The starting design was a 70-residue minibinder that lay across a helical face of a TIR domain-containing protein from the Parcubacteria group. Nothing was tested at the bench: the structures and all effects on binding are computed predictions.

Target sequence: MNEPKTIFLSYRFTGEDINELTKTLGKILSALRSVGHTVYCSIEDEKWFRENGRTNKEILKHALEQLDKSDVILAFVKSDQKSEGMLLEIGYMMAKGRSFALALKQGTKTTFLAELAEPRIEFNSIDDLCDKLTKVNLL

Starting binder sequence: MTIEEKFVELLREYGFSESDIEKLRKLVAEYAKTPEEYKFLGFATALALGEEEGNFDEIYDEGLKIIESN

Predicted starting complex, target first:
Amino acid sequence: MNEPKTIFLSYRFTGEDINELTKTLGKILSALRSVGHTVYCSIEDEKWFRENGRTNKEILKHALEQLDKSDVILAFVKSDQKSEGMLLEIGYMMAKGRSFALALKQGTKTTFLAELAEPRIEFNSIDDLCDKLTKVNLL
Amino acid sequence: MTIEEKFVELLREYGFSESDIEKLRKLVAEYAKTPEEYKFLGFATALALGEEEGNFDEIYDEGLKIIESN
């Protein structure tokens, strides 16, 4: 189950510890890329966005363009805290007739995301998630 | 007027087909269970249609007004 895919990795940015988030996403990116996937994650664009003064509209438009190029959105959810950006990204892919994959921290309460995701990958630690991501079929 | 109806009217204003509008209705009707979900699924669907047809800027600006007003 290692057919290469183009993956959009979605995550919650607002209110996060940037250093920990970057480290966590770096591990996830490495795991996905290690099995041949191409992965877009806006954390790698954050410096460029800040240096070029991009508006929220421009950042979202760029994200939607990357989603158009992607086979699947993988939503990384580790808490009950909502992300408006993630919801828009997921909804955009659903409107295009595509399903989404969900990486969900065990114990996280969600209303509709868990019921809609295919696959849903529950994890206890980032290392656990990375191991599972090298083995799962994301489409 | 409901959030769904506001997004439907927005799409009609910009000339989207009834087939496109039906996509929005189906997605929202099938999956939205809360007002927050209605807002974000309606908006995301409208943005997807707007991006495809070159209306992203207009749909984004008007859709934000819909979201912010409830």

The binder's third helix ran through the middle of the site, with Phe40, Phe43 and Ala44 gathered around the target's Leu88 and Ala48 against its Tyr92. On one flank, Leu27 and Tyr31 of the second helix met the target's Met94. On the other, Phe56, Tyr60 and Asp61 of the fourth helix met the target helix bearing Lys57, Leu60, Lys61 and Leu64. Each round altered the best design so far, called the incumbent, and was compared with it.

Round 1 made the replacement Ala44→Gly in the third helix, where the alanine's methyl group rested on the target's Leu88 and Gly91. The variant's predicted binding was judged far better, and it became the incumbent. Gly44 itself only grazed the target's Leu88, Gly91 and Tyr92, but other binder residues made new contacts: Glu36 with the target's Glu84, Leu47 with its Leu88 and Ala48 with its Lys96. Glycine usually costs a helix some stability, but here losing the methyl probably let two helices settle closer together.

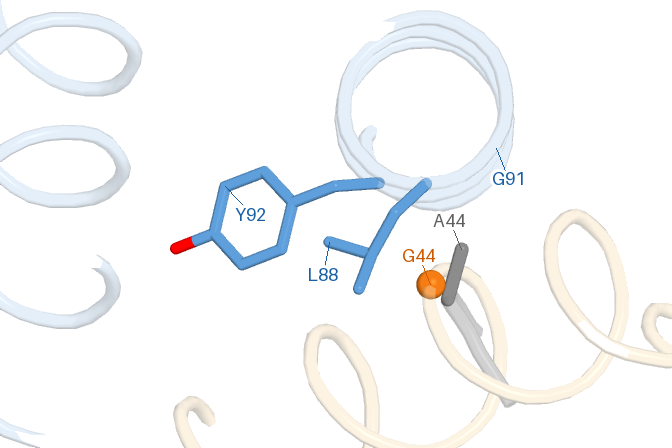
Ala44→Gly beside the target's Leu88, Gly91 and Tyr92, with the old side chain in gray, the new one in orange and target residues in blue. Each close-up shows one of several predicted models, with close polar atoms joined by dashes; the text counts only contacts that most of the models share.

Round 2 tried Leu27→Val in the second helix, at a leucine that lay against the target's Met94. Modelled binding got better, and the valine was carried forward. It touched the same methionine, so the contacts did not explain the gain. A shorter hydrophobic side chain may simply have fitted the space more easily.

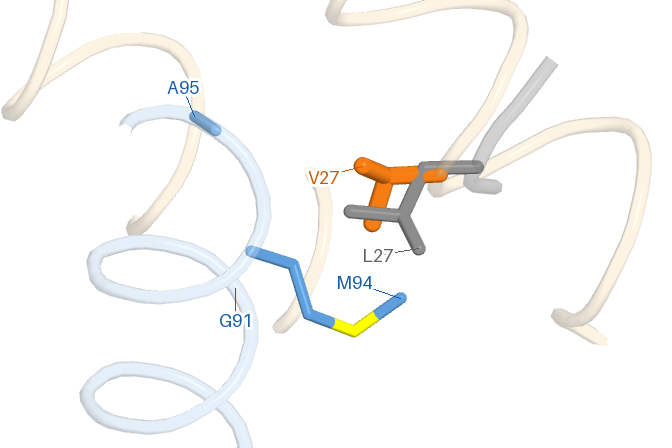
Leu27→Val with the target's Gly91, Met94 and Ala95.

Round 3 combined Phe40→Trp + Glu51→Lys, both in the third helix. Phe40 covered the target's Glu84 and Leu87, while Glu51 formed a salt bridge with the target's Lys96 but also sat near its negatively charged Asp68. According to the prediction, the pair made the binder far better at holding the target, and both replacements were kept. Trp40 extended the coverage to the target's Leu88. Lys51 bridged to Asp68 and laid its aliphatic stem along the target's Leu64 and Tyr92. Elsewhere, Val27 reached the target's Ala95, and the contacts Glu36 and Ala48 had gained in round 1 lapsed. A broader ring and a repulsion turned into an attraction were both plausible benefits, but their shares could not be separated.

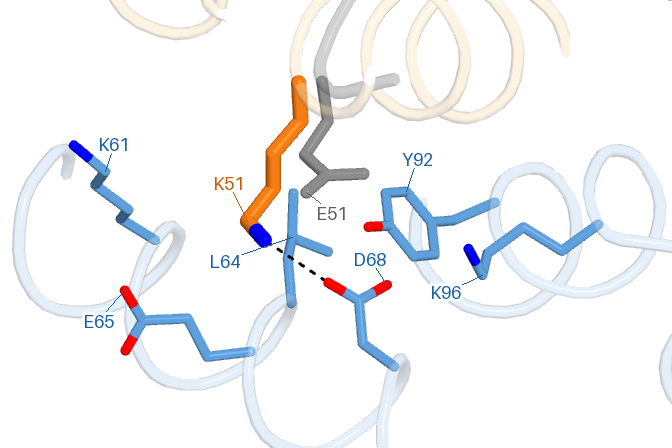
Glu51→Lys among the target's Leu64, Asp68, Tyr92 and Lys96.

Round 4 paired Glu37→Tyr + Asp61→Ile. Glu37, early in the third helix, leaned on the target's Leu87, and Asp61 in the fourth formed a salt bridge with the target's Lys57. The combination made for a far worse binder in the model and was dropped. Tyr37 touched the target's Lys82 and Phe112 as well as Leu87, but Ile61 found no lasting partner and Val27 slipped off the target's Ala95. The lost salt bridge, the bulky ring or both could have been responsible.

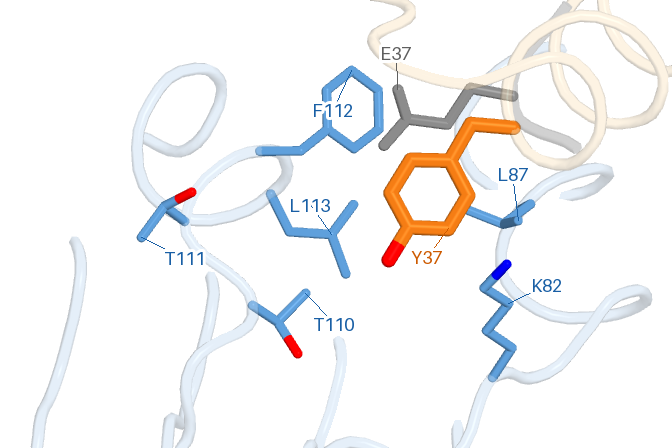
Glu37→Tyr near the target's Lys82, Leu87 and Phe112.

Round 5 tested Phe56→His in the fourth helix, where the phenyl ring lay across the target's Lys57, Lys61 and Leu64. Set against the incumbent, the variant was predicted to bind far worse, and phenylalanine stayed. His56 merely brushed Lys61, and a new salt bridge from the binder's Asp57 to that lysine did not compensate. Lysine stems and a leucine form a greasy surface despite the charges nearby, and the smaller, more polar imidazole probably covered it poorly.

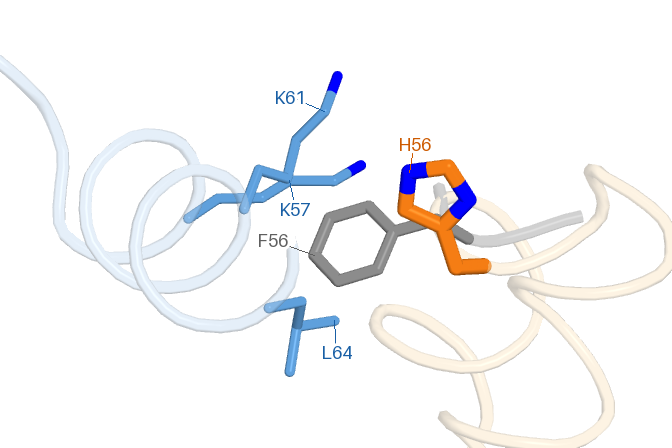
Phe56→His facing the target's Lys57, Lys61 and Leu64.

Round 6 introduced Glu36→Ala + Glu37→Leu. Glu36 sat near the like-charged Glu84 of the target, and Glu37 rested on the target's Leu87. Computed binding got far worse, and neither replacement was kept. Ala36 had no persistent contact, Leu37 touched the target's Lys82, Leu87 and Phe112, and Val27 lost both of its target partners, Met94 and Ala95. That distant loss suggested a shift in how the binder sat, though it could not be assigned to either replacement.

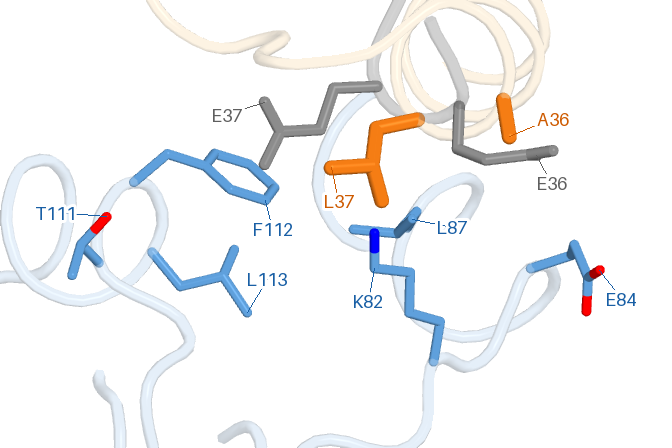
Glu36→Ala + Glu37→Leu with the target's Lys82, Glu84, Leu87 and Phe112.

Round 7 made the single replacement Glu36→Pro, again at the glutamate near the target's Glu84. According to the prediction, this left the binder far worse at holding the target, so the incumbent stood. Pro36 made no stable contact, and Val27 again left the target's Ala95. Both variants lacking Glu36 had fared badly despite removing an apparent repulsion. The contacts offered little explanation, although the glutamate may have supported the start of its helix, where negative charge is generally favorable.

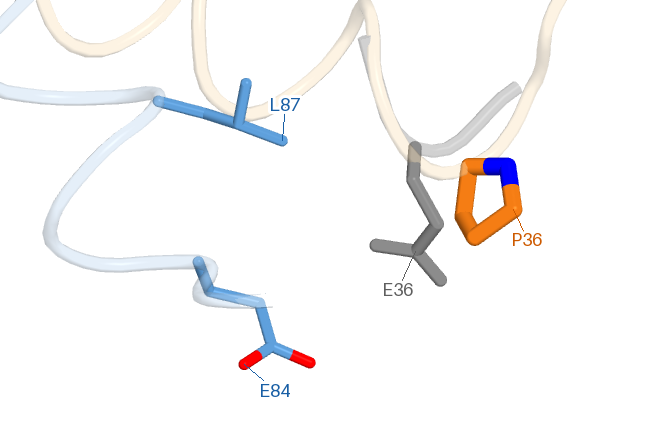
Glu36→Pro near the target's Glu84 and Leu87.

Round 8 brought together Tyr31→Met + Lys51→Arg. Tyr31, in the second helix, sat on the target's Met94, Leu113 and Leu116, and Lys51 touched the target's Leu64 and Tyr92 while pairing with its Asp68. The result was a binder of essentially unchanged predicted strength, which was not adopted. Met31 held the tyrosine's partners and added the target's Phe100. Arg51 held the lysine's, added the target's Glu65 and donated a hydrogen bond to Tyr92. Each seemed to do much the same job as its predecessor, though offsetting effects remained possible.

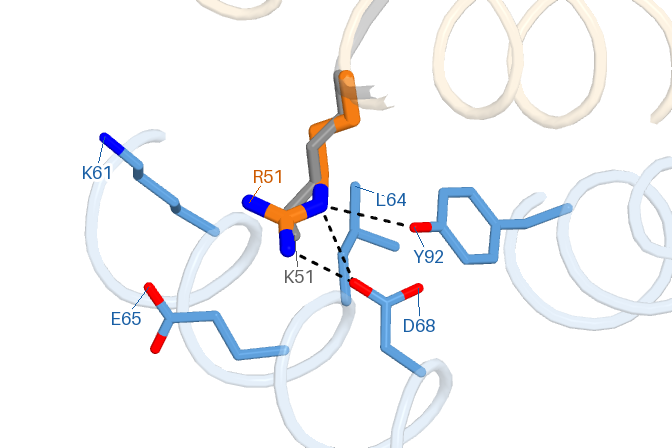
Lys51→Arg with the target's Leu64, Glu65, Asp68 and Tyr92.

Round 9 took Lys51→Arg alone, replacing the lysine that bridged to the target's Asp68. In the computed comparison its binding was judged equivalent, and lysine remained. Arginine again kept the bridge, touched the target's Glu65 and hydrogen-bonded to its Tyr92. A positive charge on a long stem appeared to be sufficient here. The result also implied that Met31 had been roughly neutral in the previous round.

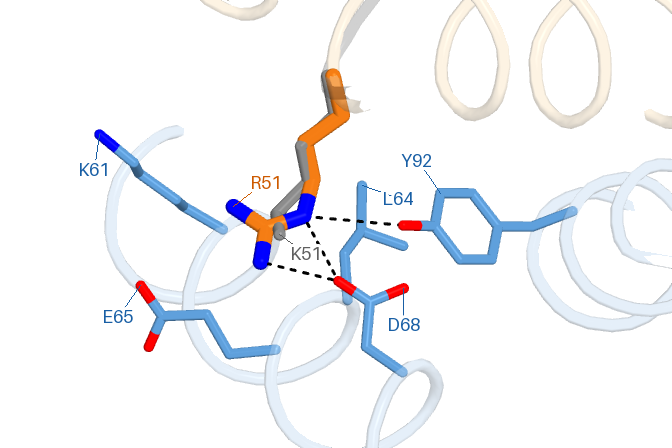
Lys51→Arg on its own, beside the target's Leu64, Glu65, Asp68 and Tyr92.

Round 10 tried Lys33→Ser in the loop between the second and third helices, where the lysine lay against the target's Phe112. Predicted binding improved, and this design became the incumbent. Ser33 made only glancing contact with the target's Thr111 and Phe112, but the binder's Glu37 now reached the target's Leu113. The benefit may have been indirect, with the altered loop letting nearby residues sit more snugly.

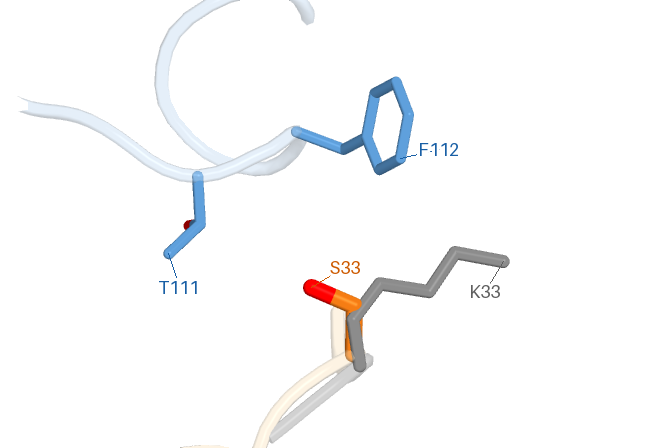
Lys33→Ser next to the target's Thr111 and Phe112.

Round 11 combined Glu37→His + Thr45→Phe in the third helix. By then Glu37 touched the target's Leu87, Thr111 and Leu113 and hydrogen-bonded to Thr111. Thr45 touched the target's Ala95 and hydrogen-bonded to the backbone of its Gly91. The model rated the variant far worse at holding the target, and it was discarded. Both hydrogen bonds disappeared: His37 touched the target's Leu87 and Phe112, and Phe45 kept only Ala95. The binder's Val27, Tyr31 and Leu41 also lost contacts, although Tyr31 picked up the target's Phe112. Rings in place of the two polar side chains probably disturbed a close fit, with neither one isolated as the cause.

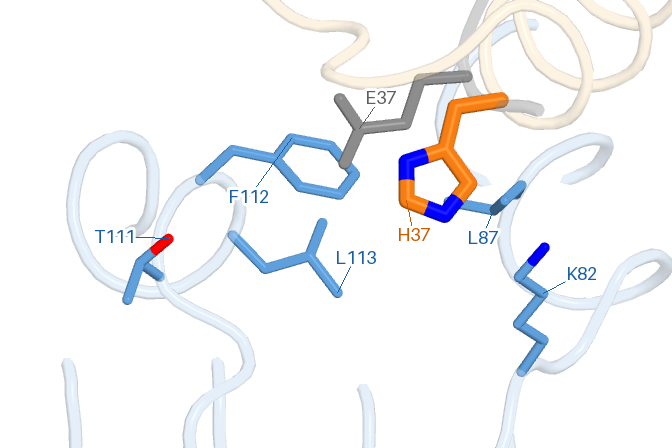
Glu37→His among the target's Leu87, Thr111, Phe112 and Leu113.

Round 12 tested Phe43→Arg, at a third-helix ring that rested on the target's Leu88. This made for a far worse binder by prediction, and phenylalanine was retained. Arg43 scarcely reached Leu88. The binder's Leu41 and Thr45 lost their hold on the target's Gly91, and Lys51 left the target's Leu64. New contacts from the binder's Lys23 to the target's Ala95, and from Leu47 to its Tyr92, did not make up for this. A charged, flexible side chain was probably a poor cover for the leucine and unsettled the central helix.

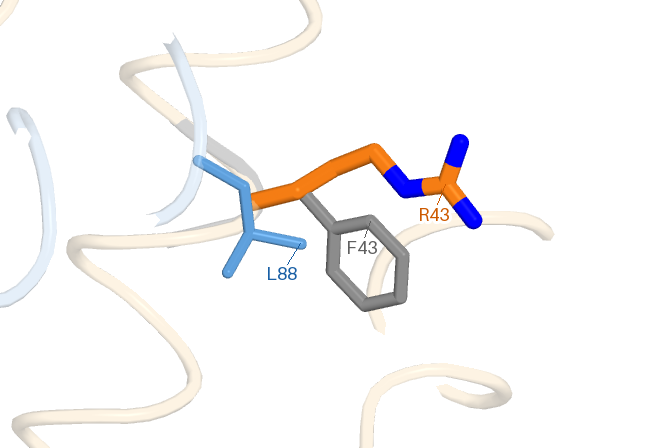
Phe43→Arg opposite the target's Leu88.

Round 13 returned to Lys51→Arg, now in the design carrying Ser33, with the lysine still engaging the target's Leu64, Asp68 and Tyr92. Modelled binding was judged about equal to the incumbent's, so lysine stayed. Arg51 kept those partners and added the hydrogen bond to Tyr92. As before, the extra bond brought no evident gain, perhaps because the salt bridge and packing already supplied what the site could use.

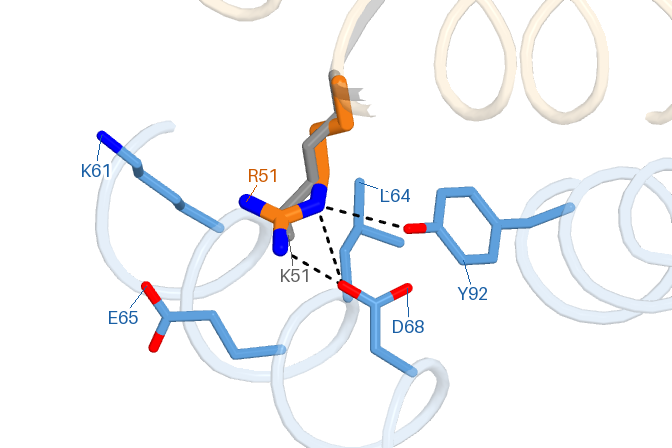
Lys51→Arg in the Ser33 design, with the target's Leu64, Asp68 and Tyr92.

Round 14 paired Tyr31→Arg + Asp61→Ser. Tyr31 occupied the target's patch of Met94, Leu113 and Leu116, and Asp61 paired with the target's Lys57. Expected binding got worse, and the pair was set aside. Arg31 exchanged Leu113 for the target's Phe112, while Ser61 held nothing consistently. The binder's Glu37 and Leu41 also moved onto Phe112, the former leaving the target's Leu113 and the latter its Ile90 and Gly91. Placing a charge on a hydrophobic patch and removing a salt bridge could each have contributed.

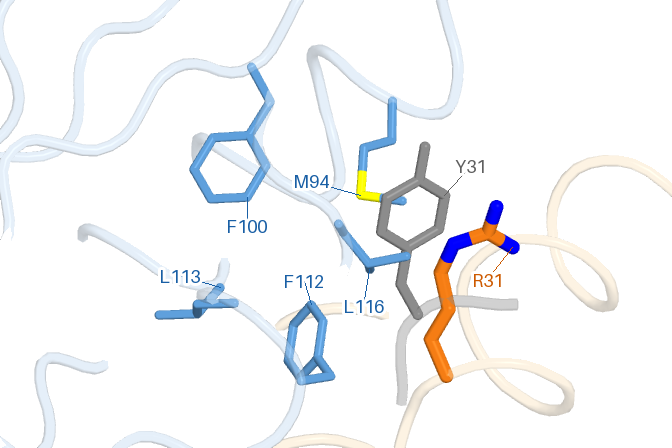
Tyr31→Arg with the target's Met94, Phe112, Leu113 and Leu116.

Round 15 made the replacement Val27→Tyr, where the valine nestled against the target's Met94 and Ala95. According to the prediction, the binder became worse at holding the target, and valine was kept. Tyr27 touched only Ala95, and the binder's Leu41 and Thr45 both lost their links to the target's Gly91. Since valine had also outdone leucine, the position seemed short of room, and the large ring may have propped the helices apart.

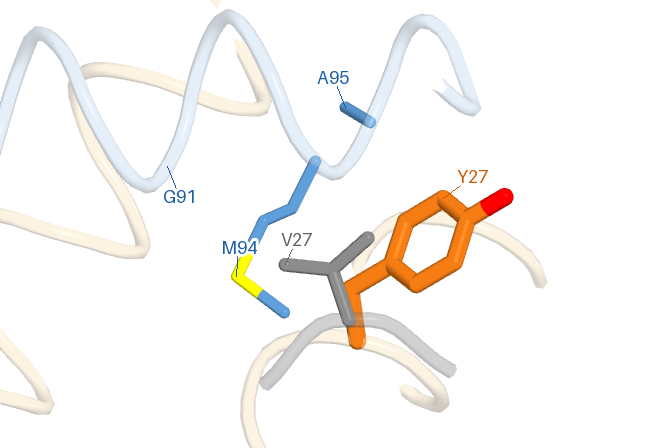
Val27→Tyr beside the target's Gly91, Met94 and Ala95.

Round 16 tried Ser33→Arg at the loop serine that skimmed the target's Thr111 and Phe112. It made for a binder with about the same predicted affinity, and serine remained. Arg33 lay on Phe112 and Glu37 lost the target's Leu113, much as when lysine had occupied the position. One contact may have offset the other, but this did not explain why lysine had trailed serine. A long, positive side chain was evidently not a liability in itself.

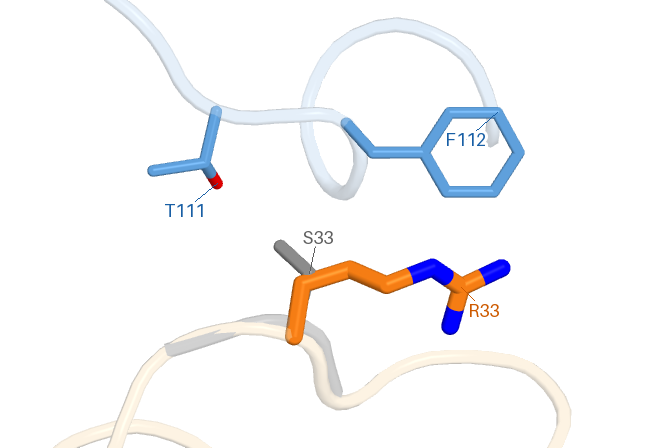
Ser33→Arg near the target's Thr111 and Phe112.

Round 17 tested Tyr60→Phe in the fourth helix, where the tyrosine lay on the target's Lys57 and Leu60. The variant's computed binding was judged equivalent, and the incumbent was unchanged. Phe60 kept both contacts, which suggested that the ring did the work and the hydroxyl added little.

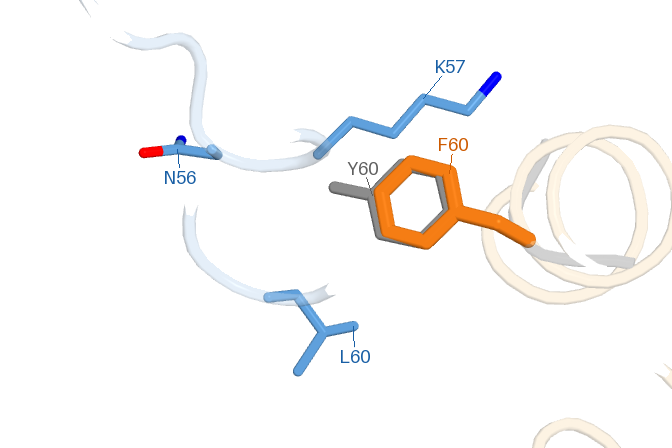
Tyr60→Phe with the target's Asn56, Lys57 and Leu60.

The best design overall was the one from round 10, carrying Leu27→Val + Lys33→Ser + Phe40→Trp + Ala44→Gly + Glu51→Lys. It was predicted to bind far better than the starting design, and its interface was modelled with confidence.

Final binder sequence: MTIEEKFVELLREYGFSESDIEKLRKVVAEYASTPEEYKWLGFGTALALGKEEGNFDEIYDEGLKIIESN

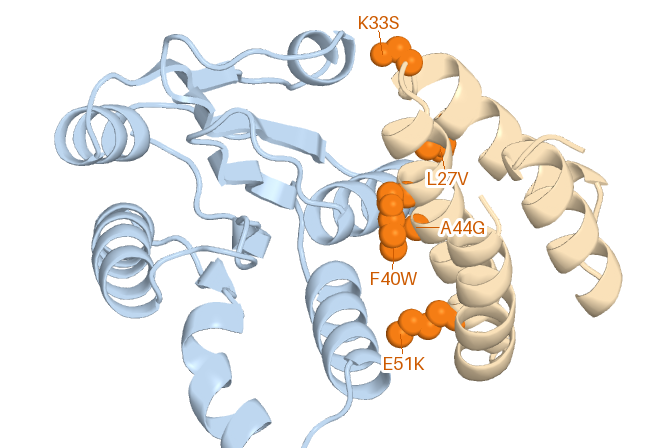
The whole final complex, with the target in pale blue, the binder in pale orange and the side chains that differ from the start as orange spheres.

At the center of this site, the predictions favored a close fit against the target helix bearing Leu87, Leu88, Gly91 and Tyr92. On the binder, that meant glycine at 44, compact valine at 27 and a hydrophobic ring at 43, with Leu41 packing on the target's Gly91 and Thr45 hydrogen-bonding to its backbone. Tryptophan at 40 and a positive charge at 51, facing the target's Asp68, were favored as a pair, and lysine and arginine served equally at 51.

On the flanks, the predictions favored phenylalanine at binder position 56 and accepted tyrosine or phenylalanine at 60, both lying on the target's lysine stems and leucines. Tyrosine or methionine suited position 31 against the target's Met94, Leu113 and Leu116. At 33, serine did better than lysine and about as well as arginine.

The replacements to avoid, by prediction, were a bulky ring at 27, proline at 36, arginine at 43 and histidine at 56. Every variant that gave up Glu37, Thr45 or Asp61 also fared worse, so their polar contacts looked worth preserving, although each was changed only alongside another residue.